Client: How does a small helical binder cover a surface where leucines and aromatic rings lie among glutamates, arginines and a lysine? It has to bury hydrophobic groups without stranding charges away from water. The target is a bacterial addiction module antidote protein of the HigA family.

Target sequence: MKKKLLNVHPGELLREEFLTPLGITAYRLAKGARLPHQRVNEILKERRGITAETDLHLCAYLGLEPGYWLRAQLAYDLREAINTIGPKVKASIKPLQAA

Starting minibinder, 79 residues: MIKASKEFKELVKKLIEKYEKAIGSIKENPSPRNLYFYIKINLPHDLKFEEELADLYEEIKKKKNLKEAIEYLEKLVKQ

Structure prediction before any mutation:
């Protein structure tokens, strides 16, 4: 049986691995990172992805190197695509052959 | 101890060194899970390490605190 790698939405990571352990509310995060409250809430509800602009604000506030949240978003999106359409895409498309 | 390629171990070794700089300003008590996801997210985006990452998660979730998780990873990368 093949072990399954966890696919964790960036909103879950932000909520469960940063805000909850640090005791930071969504309001305090939005204010401190200078982000719209609605955007923060939607990210935390896993209804909105993280853009490069948002990554920079979150990383600056949370003391992370730029790109952390973009990479989390990439990992999530890529795994979701692989799990849904990946086998069909791979089976239906032949790699480019050198001329 | 999980089985892992030399390449995985070399990348993880570099990421352990970076972790303290990235997280040190925001944590009083980060979980082993925080460390795990830092590593997973910062690995190269090719997906060849799926088995290593799945195996690593199972070991990391057993650790009681960040110190134990770091010690496990340090042993892993020395193998």
């Amino acid at each position: 049986m093949k072990k399954k790698l966890l696919n964790v939405h960036p909103g879950e990571l932000l909520r469960e691995e940063f805000l909850t352990p640090l005791g930071i509310t969504a309001y305090r995060l939005a204010k401190g990172a200078r982000l719209p409250h609605q955007r923060v809430n939607e990210i935390l509800k896993e209804r909105r992805g993280i853009t490069a602009e948002t990554d920079l604000h979150l990383c600056a506030y949370l003391g992370l190197e730029p790109g952390y949240w973009l990479r989390a978003q990439l990992a999530y999106d890529l795994r979701e695509a692989i799990n849904t359409i990946g086998p069909k895409v791979k089976a239906s498309i032949k790699p480019l052959q050198a001329a | 101890m999980i089985k892992a390629s030399k390449e995985f171990k070399e990348l993880v070794k570099k990421l352990i060194e970076k972790y303290e700089k990235a997280i040190g300003s925001i944590k009083e008590n980060p979980s082993p899970r925080n460390l795990y996801f830092y590593i997973k997210i910062n690995l190269p985006h090719d997906l060849k390490f799926e088995e290593e990452l799945a195996d690593l998660y199972e070991e990391i979730k057993k650790k009681k605190n960040l110190k134990e998780a770091i010690e496990y990873l340090e042993k892993l990368v020395k193998q």

Consultant: Structures and binding effects here are all computed by a model, not measured. Each step is compared with the current lead, initially the starting design. Residues belong to the binder unless I assign them to the target.

Client: Is the p.Tyr57Phe version a better binder?

Consultant: No, they're predicted to be on par, so Tyr57 stays. Either ring rests against target Leu6 from helix 4, suggesting that the hydroxyl adds little.

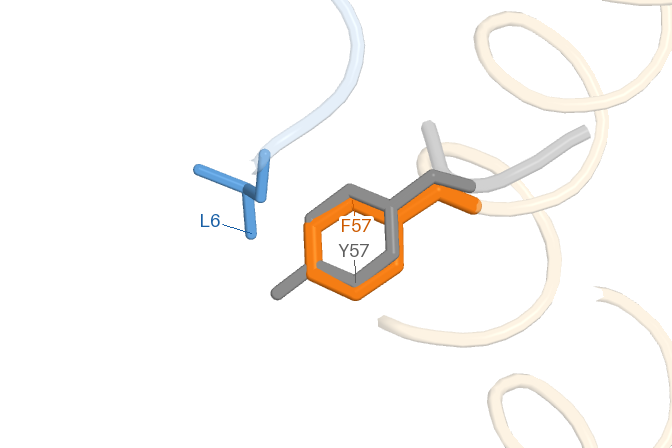
The p.Tyr57Phe substitution beside target Leu6, with the old side chain gray, the new one orange and the target blue. These views use one predicted model apiece and draw its polar contacts as dashes; some don't hold up in repeat predictions, and the text doesn't count them.

Client: Does p.Asn34Asp + p.Phe37Tyr + p.Asp55Ser bring stronger binding?

Consultant: No, predicted binding weakens, and the lead stands. In the lead, Asn34 hydrogen-bonds to target Glu17's backbone, Phe37 meets target Leu6, Val8 and Leu13, and Asp55 pairs with target Lys3. The variant has no reliable placement, so charge repulsion, a buried hydroxyl and a lost salt bridge are only possibilities.

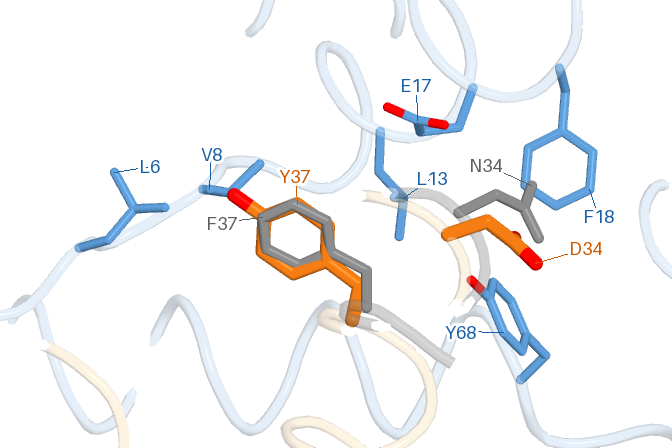
The p.Asn34Asp + p.Phe37Tyr substitutions near target Leu6, Val8, Leu13 and Glu17.

Client: How does p.Arg33Lys + p.His45Phe affect the thermodynamic favourability of binding?

Consultant: It is essentially unaffected in the model, so neither is kept. Lys33 on helix 3 loses arginine's salt bridges to target Glu12 and Glu17, while loop residue Phe45 settles against target Leu74 and Leu78, which histidine only grazes.

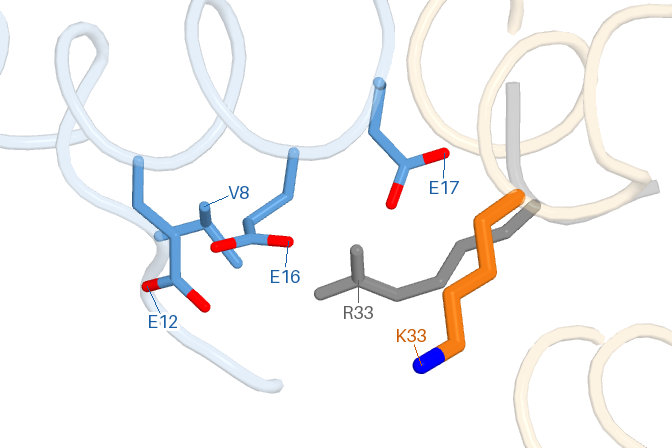
The p.Arg33Lys substitution near target Glu12, Glu16 and Glu17.

Client: Does p.Arg33Ile make a better binder than the current lead?

Consultant: No, they're predicted to be level, and Arg33 stays. Isoleucine still touches target Glu17 without either salt bridge. Those bridges may be worth little because water competes for the charges.

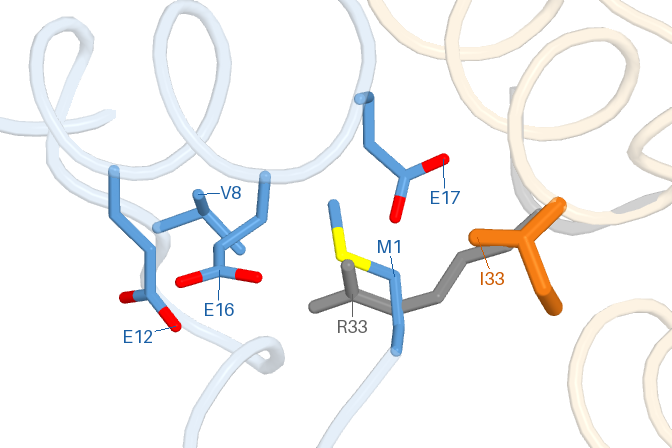
The p.Arg33Ile substitution near target Val8, Glu12 and Glu17.

Client: Does p.Tyr38Ile + p.Leu53Ile strengthen binding?

Consultant: No, predicted binding weakens greatly, and both are dropped. In the lead, Tyr38 on helix 3 lies against target Tyr68, while Leu53 only brushes target Leu5. Losing the aromatic contact seems the likelier cause, but neither change is isolated and the variant's placement is uncertain.

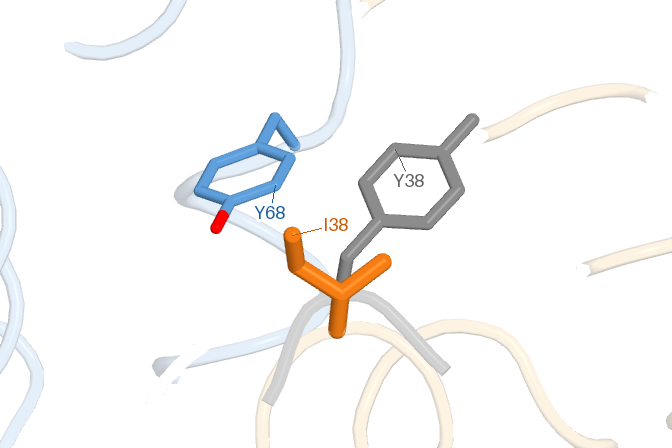
The p.Tyr38Ile substitution beside target Tyr68.

Client: What happens to the favourability of binding with p.Ile41Glu + p.Leu47His?

Consultant: It goes down sharply in the prediction, so the lead holds. Ile41 on helix 3 nestles among target Tyr68, Arg71 and Ala72, and Leu47 on helix 4 meets target Leu78 and Ile82. Polar replacements are probably costly to bury there, though no dependable structure shows this.

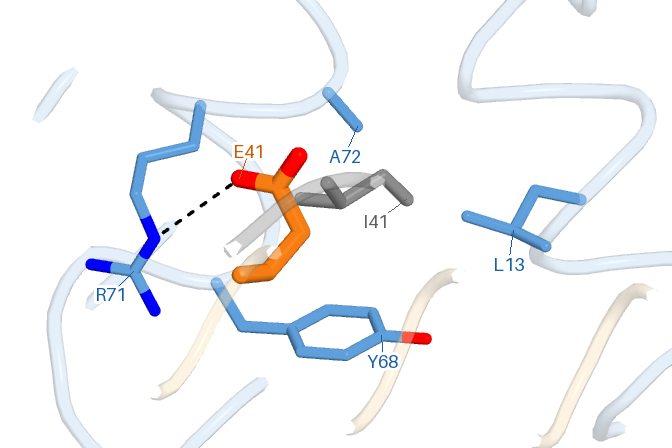
The p.Ile41Glu substitution among target Leu13, Tyr68, Arg71 and Ala72.

Client: Is the p.Ser25Gln + p.Ile41Lys + p.Leu47Ile version a better binder?

Consultant: No, it's predicted to be far poorer, and is discarded. Its pose is unresolved. Ser25 hardly reaches target Leu62 and position 47 stays hydrophobic, so I suspect the charge at 41, now positive and near target Arg71.

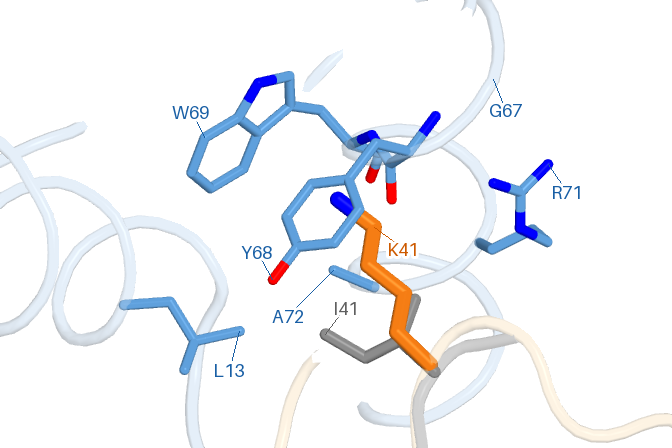
The p.Ile41Lys substitution, overlaid on the earlier design's pose, near target Tyr68, Arg71 and Ala72.

Client: Does p.Arg33Lys alone bring stronger binding?

Consultant: No, computed binding matches the lead, which stays. Lysine keeps the contact with target Glu17 but neither salt bridge, again suggesting that these are dispensable.

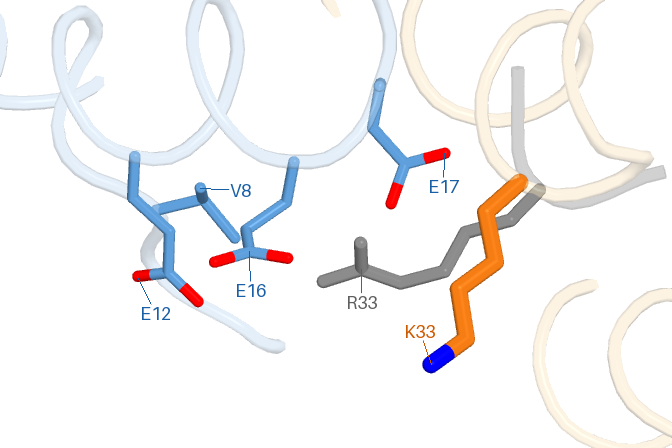
The p.Arg33Lys substitution beside target Val8, Glu12, Glu16 and Glu17.

Client: How does p.Pro30Glu affect the favourability of binding?

Consultant: It is predicted to be about the same, so Pro30 remains. Neither residue makes lasting contact with the target from this loop.

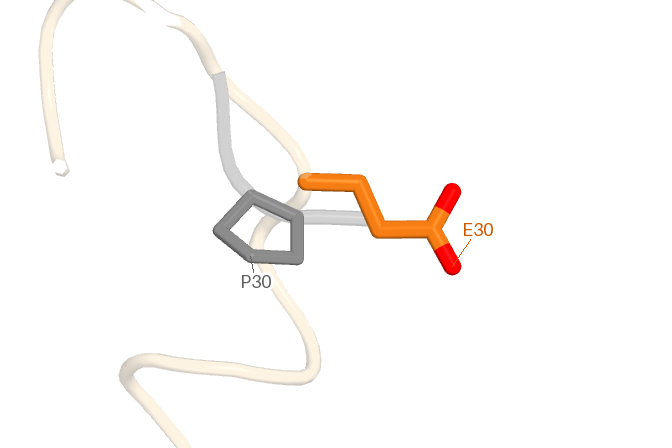
The p.Pro30Glu substitution, with no target residue near enough to draw.

Client: Is p.Arg33Ala + p.Ala54Gln better than the current lead?

Consultant: No, they're modelled as on par, and neither change is kept. Ala33 scarcely reaches target Glu17, and Gln54 on helix 4 only skims target Lys3, Leu5 and Leu6, little more than alanine does.

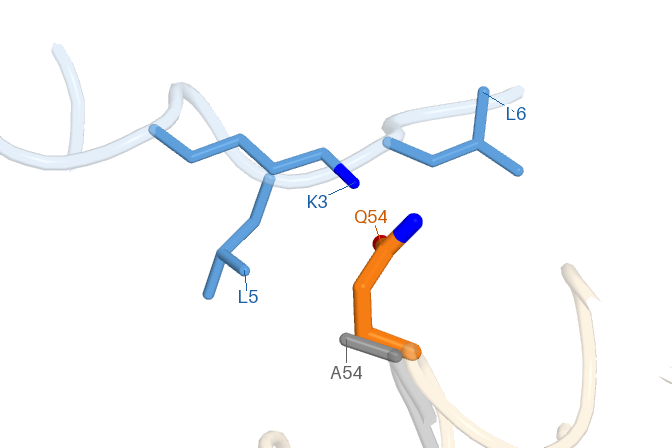
The p.Ala54Gln substitution near target Lys3, Leu5 and Leu6.

Client: Does p.Lys40Tyr + p.Glu50Asp bring stronger binding?

Consultant: Yes, stronger binding is predicted, and this becomes the current lead. Where Lys40 on helix 3 leans on target Leu5, Tyr40 hydrogen-bonds to the target's Leu6 backbone and Arg79, also lying against that arginine. Asp50 on helix 4 loses glutamate's contact with target Leu5 but keeps the salt bridge to target Arg79. A rigid ring with a polar tip plausibly suits this mixed surface, though the credit belongs to the pair.

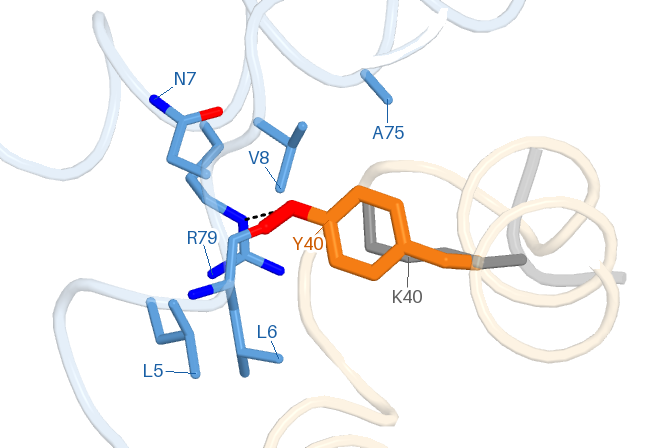
The p.Lys40Tyr substitution among target Leu5, Leu6 and Arg79.

Client: How does favourability respond to p.Ala22Asn + p.Phe37Leu + p.Ile41Phe?

Consultant: It falls steeply in the model, so the lead is unchanged. Ala22 on helix 1 sits at the interface's edge, whereas Phe37 covers target Val8 and Leu13, and Ile41 fits against target Tyr68 and Ala72. A ring at 41 may be too bulky, but the variant cannot be placed with confidence.

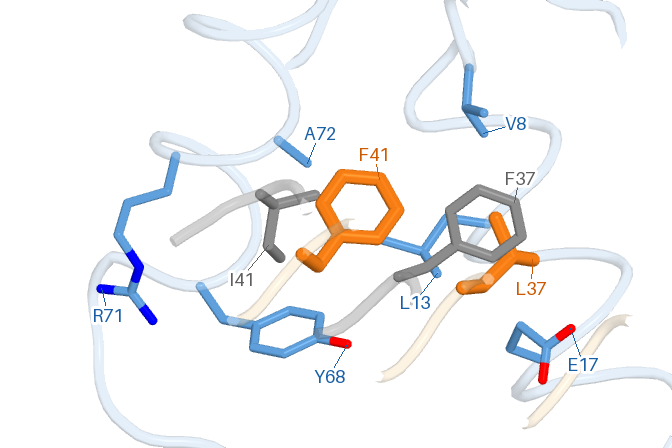
The p.Phe37Leu + p.Ile41Phe substitutions near target Val8, Leu13, Tyr68 and Ala72.

Client: Is the p.Ile23Val version a better binder?

Consultant: No, it's predicted to be poorer, so Ile23 stays. Isoleucine reaches from helix 1 to target Phe18. Valine, one carbon smaller, loses that contact, which probably explains the decline.

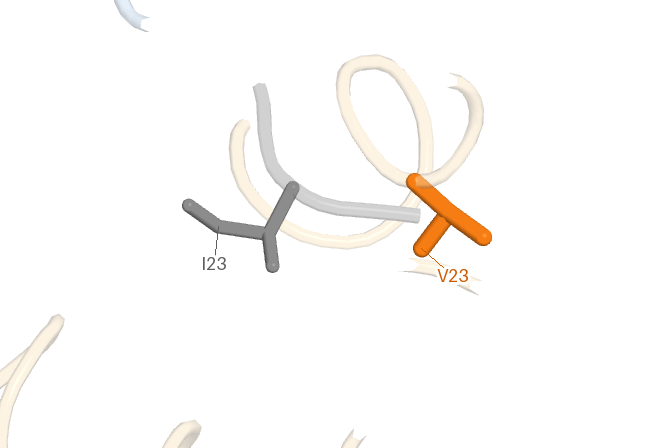
The p.Ile23Val substitution, with the old binder overlaid on the new pose and no target residue near enough to draw.

Client: Does p.Pro30Met strengthen binding?

Consultant: Yes, computed binding is stronger, making this the current lead. Unlike proline, methionine reaches target Pro21 and Leu22, and neighbouring Asn29 also meets that leucine, although Ile26 leaves target Phe18. Since glutamate brings no gain here, the benefit likely comes from hydrophobic reach more than from removing proline.

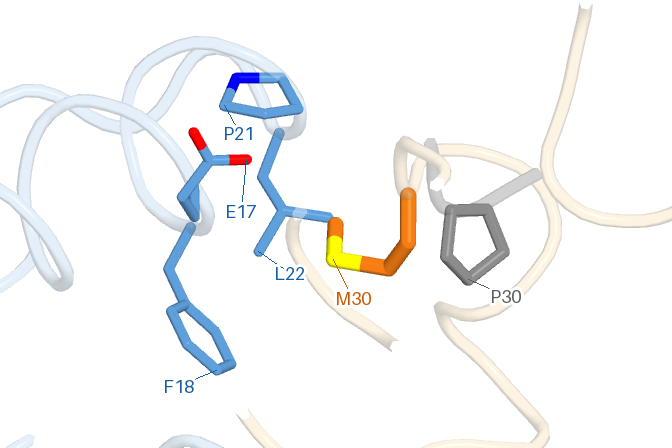
The p.Pro30Met substitution near target Phe18, Pro21 and Leu22.

Client: How does p.Ile41Ser + p.Asp55Glu affect the favourability of binding?

Consultant: It is predicted to drop greatly, and both are rejected. Ser41 still touches target Tyr68 and Ala72 and makes a backbone hydrogen bond to target Arg71, but offers much less hydrophobic surface. Glu55 loses aspartate's salt bridge to target Lys3 despite having the same charge. Either loss could matter.

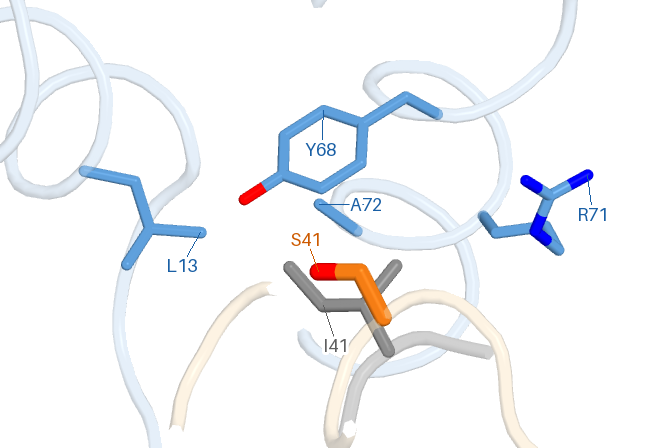
The p.Ile41Ser substitution among target Leu13, Tyr68, Arg71 and Ala72.

Client: Does p.Ala22Asn alone make a better binder?

Consultant: No, they're on par in the prediction, so Ala22 stays. Alanine grazes target Gly63 and Leu64, while asparagine meets target Glu65 without evident benefit. That points to position 37 or 41 for the earlier loss involving Asn22.

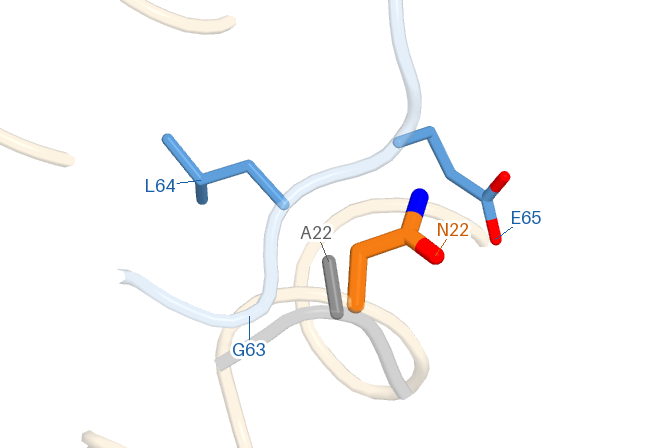
The p.Ala22Asn substitution beside target Gly63, Leu64 and Glu65.

Client: Does p.Ile26Leu + p.Phe37Leu + p.Asp46Tyr bring stronger binding?

Consultant: Yes, stronger binding is predicted, and all three are kept. Leu26 on helix 2 adds target Phe18 to its contact with target Leu22. Leu37 holds target Val8 and Leu13 but gives up target Leu6. Tyr46 on helix 4 covers target Ala75 and Leu78, where aspartate makes no stable contact. Broader hydrophobic coverage may explain the gain, though no substitution is isolated. With Leu37 tolerated here, Phe41 becomes the main suspect in the earlier combination.

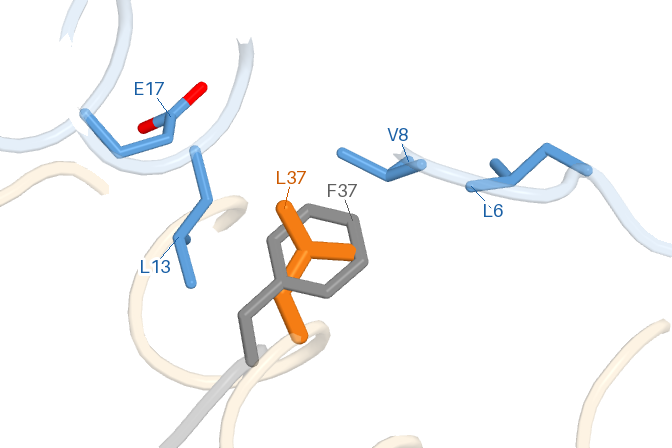
The p.Phe37Leu substitution near target Leu6, Val8, Leu13 and Glu17.

Client: Which design is best overall?

Consultant: The one carrying p.Ile26Leu + p.Pro30Met + p.Phe37Leu + p.Lys40Tyr + p.Asp46Tyr + p.Glu50Asp. It is predicted to bind far better than the start, with a confidently modelled interface.

Its sequence: MIKASKEFKELVKKLIEKYEKAIGSLKENMSPRNLYLYIYINLPHYLKFDEELADLYEEIKKKKNLKEAIEYLEKLVKQ

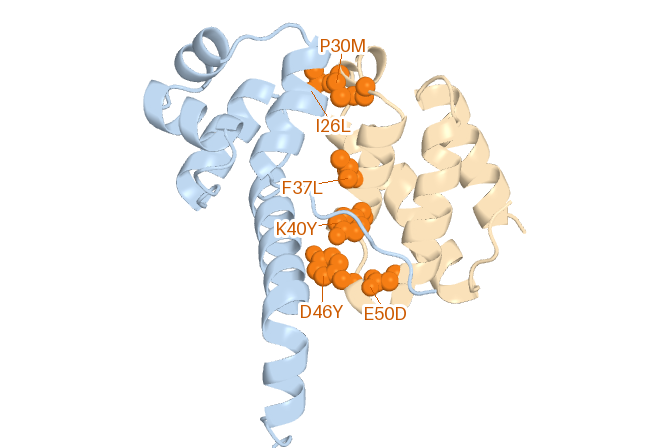
The final complex, with the target pale blue, the binder pale orange and side chains that differ from the start as orange spheres.

Client: What does this target want from a binder?

Consultant: The predictions favor a hydrophobic core on helix 3: leucine or phenylalanine at 37 against target Val8 and Leu13, Tyr38 against target Tyr68, and Ile41 by target Ala72. Around it, they favor Ile23, Leu26 and Met30 over target Phe18 and Leu22, and Tyr46 and Leu47 along target Ala75, Leu78 and Ile82. The favored polar contacts include Tyr40 to target Leu6's backbone, Asp50 to target Arg79 and Asp55 to target Lys3. Position 33 tolerates varied side chains despite its salt bridges.

The predictions argue against shortening Ile23. They also discourage charged, small polar or aromatic residues at 41, removing the ring at 38 and replacing Asp55, although those warnings rest on combined substitutions.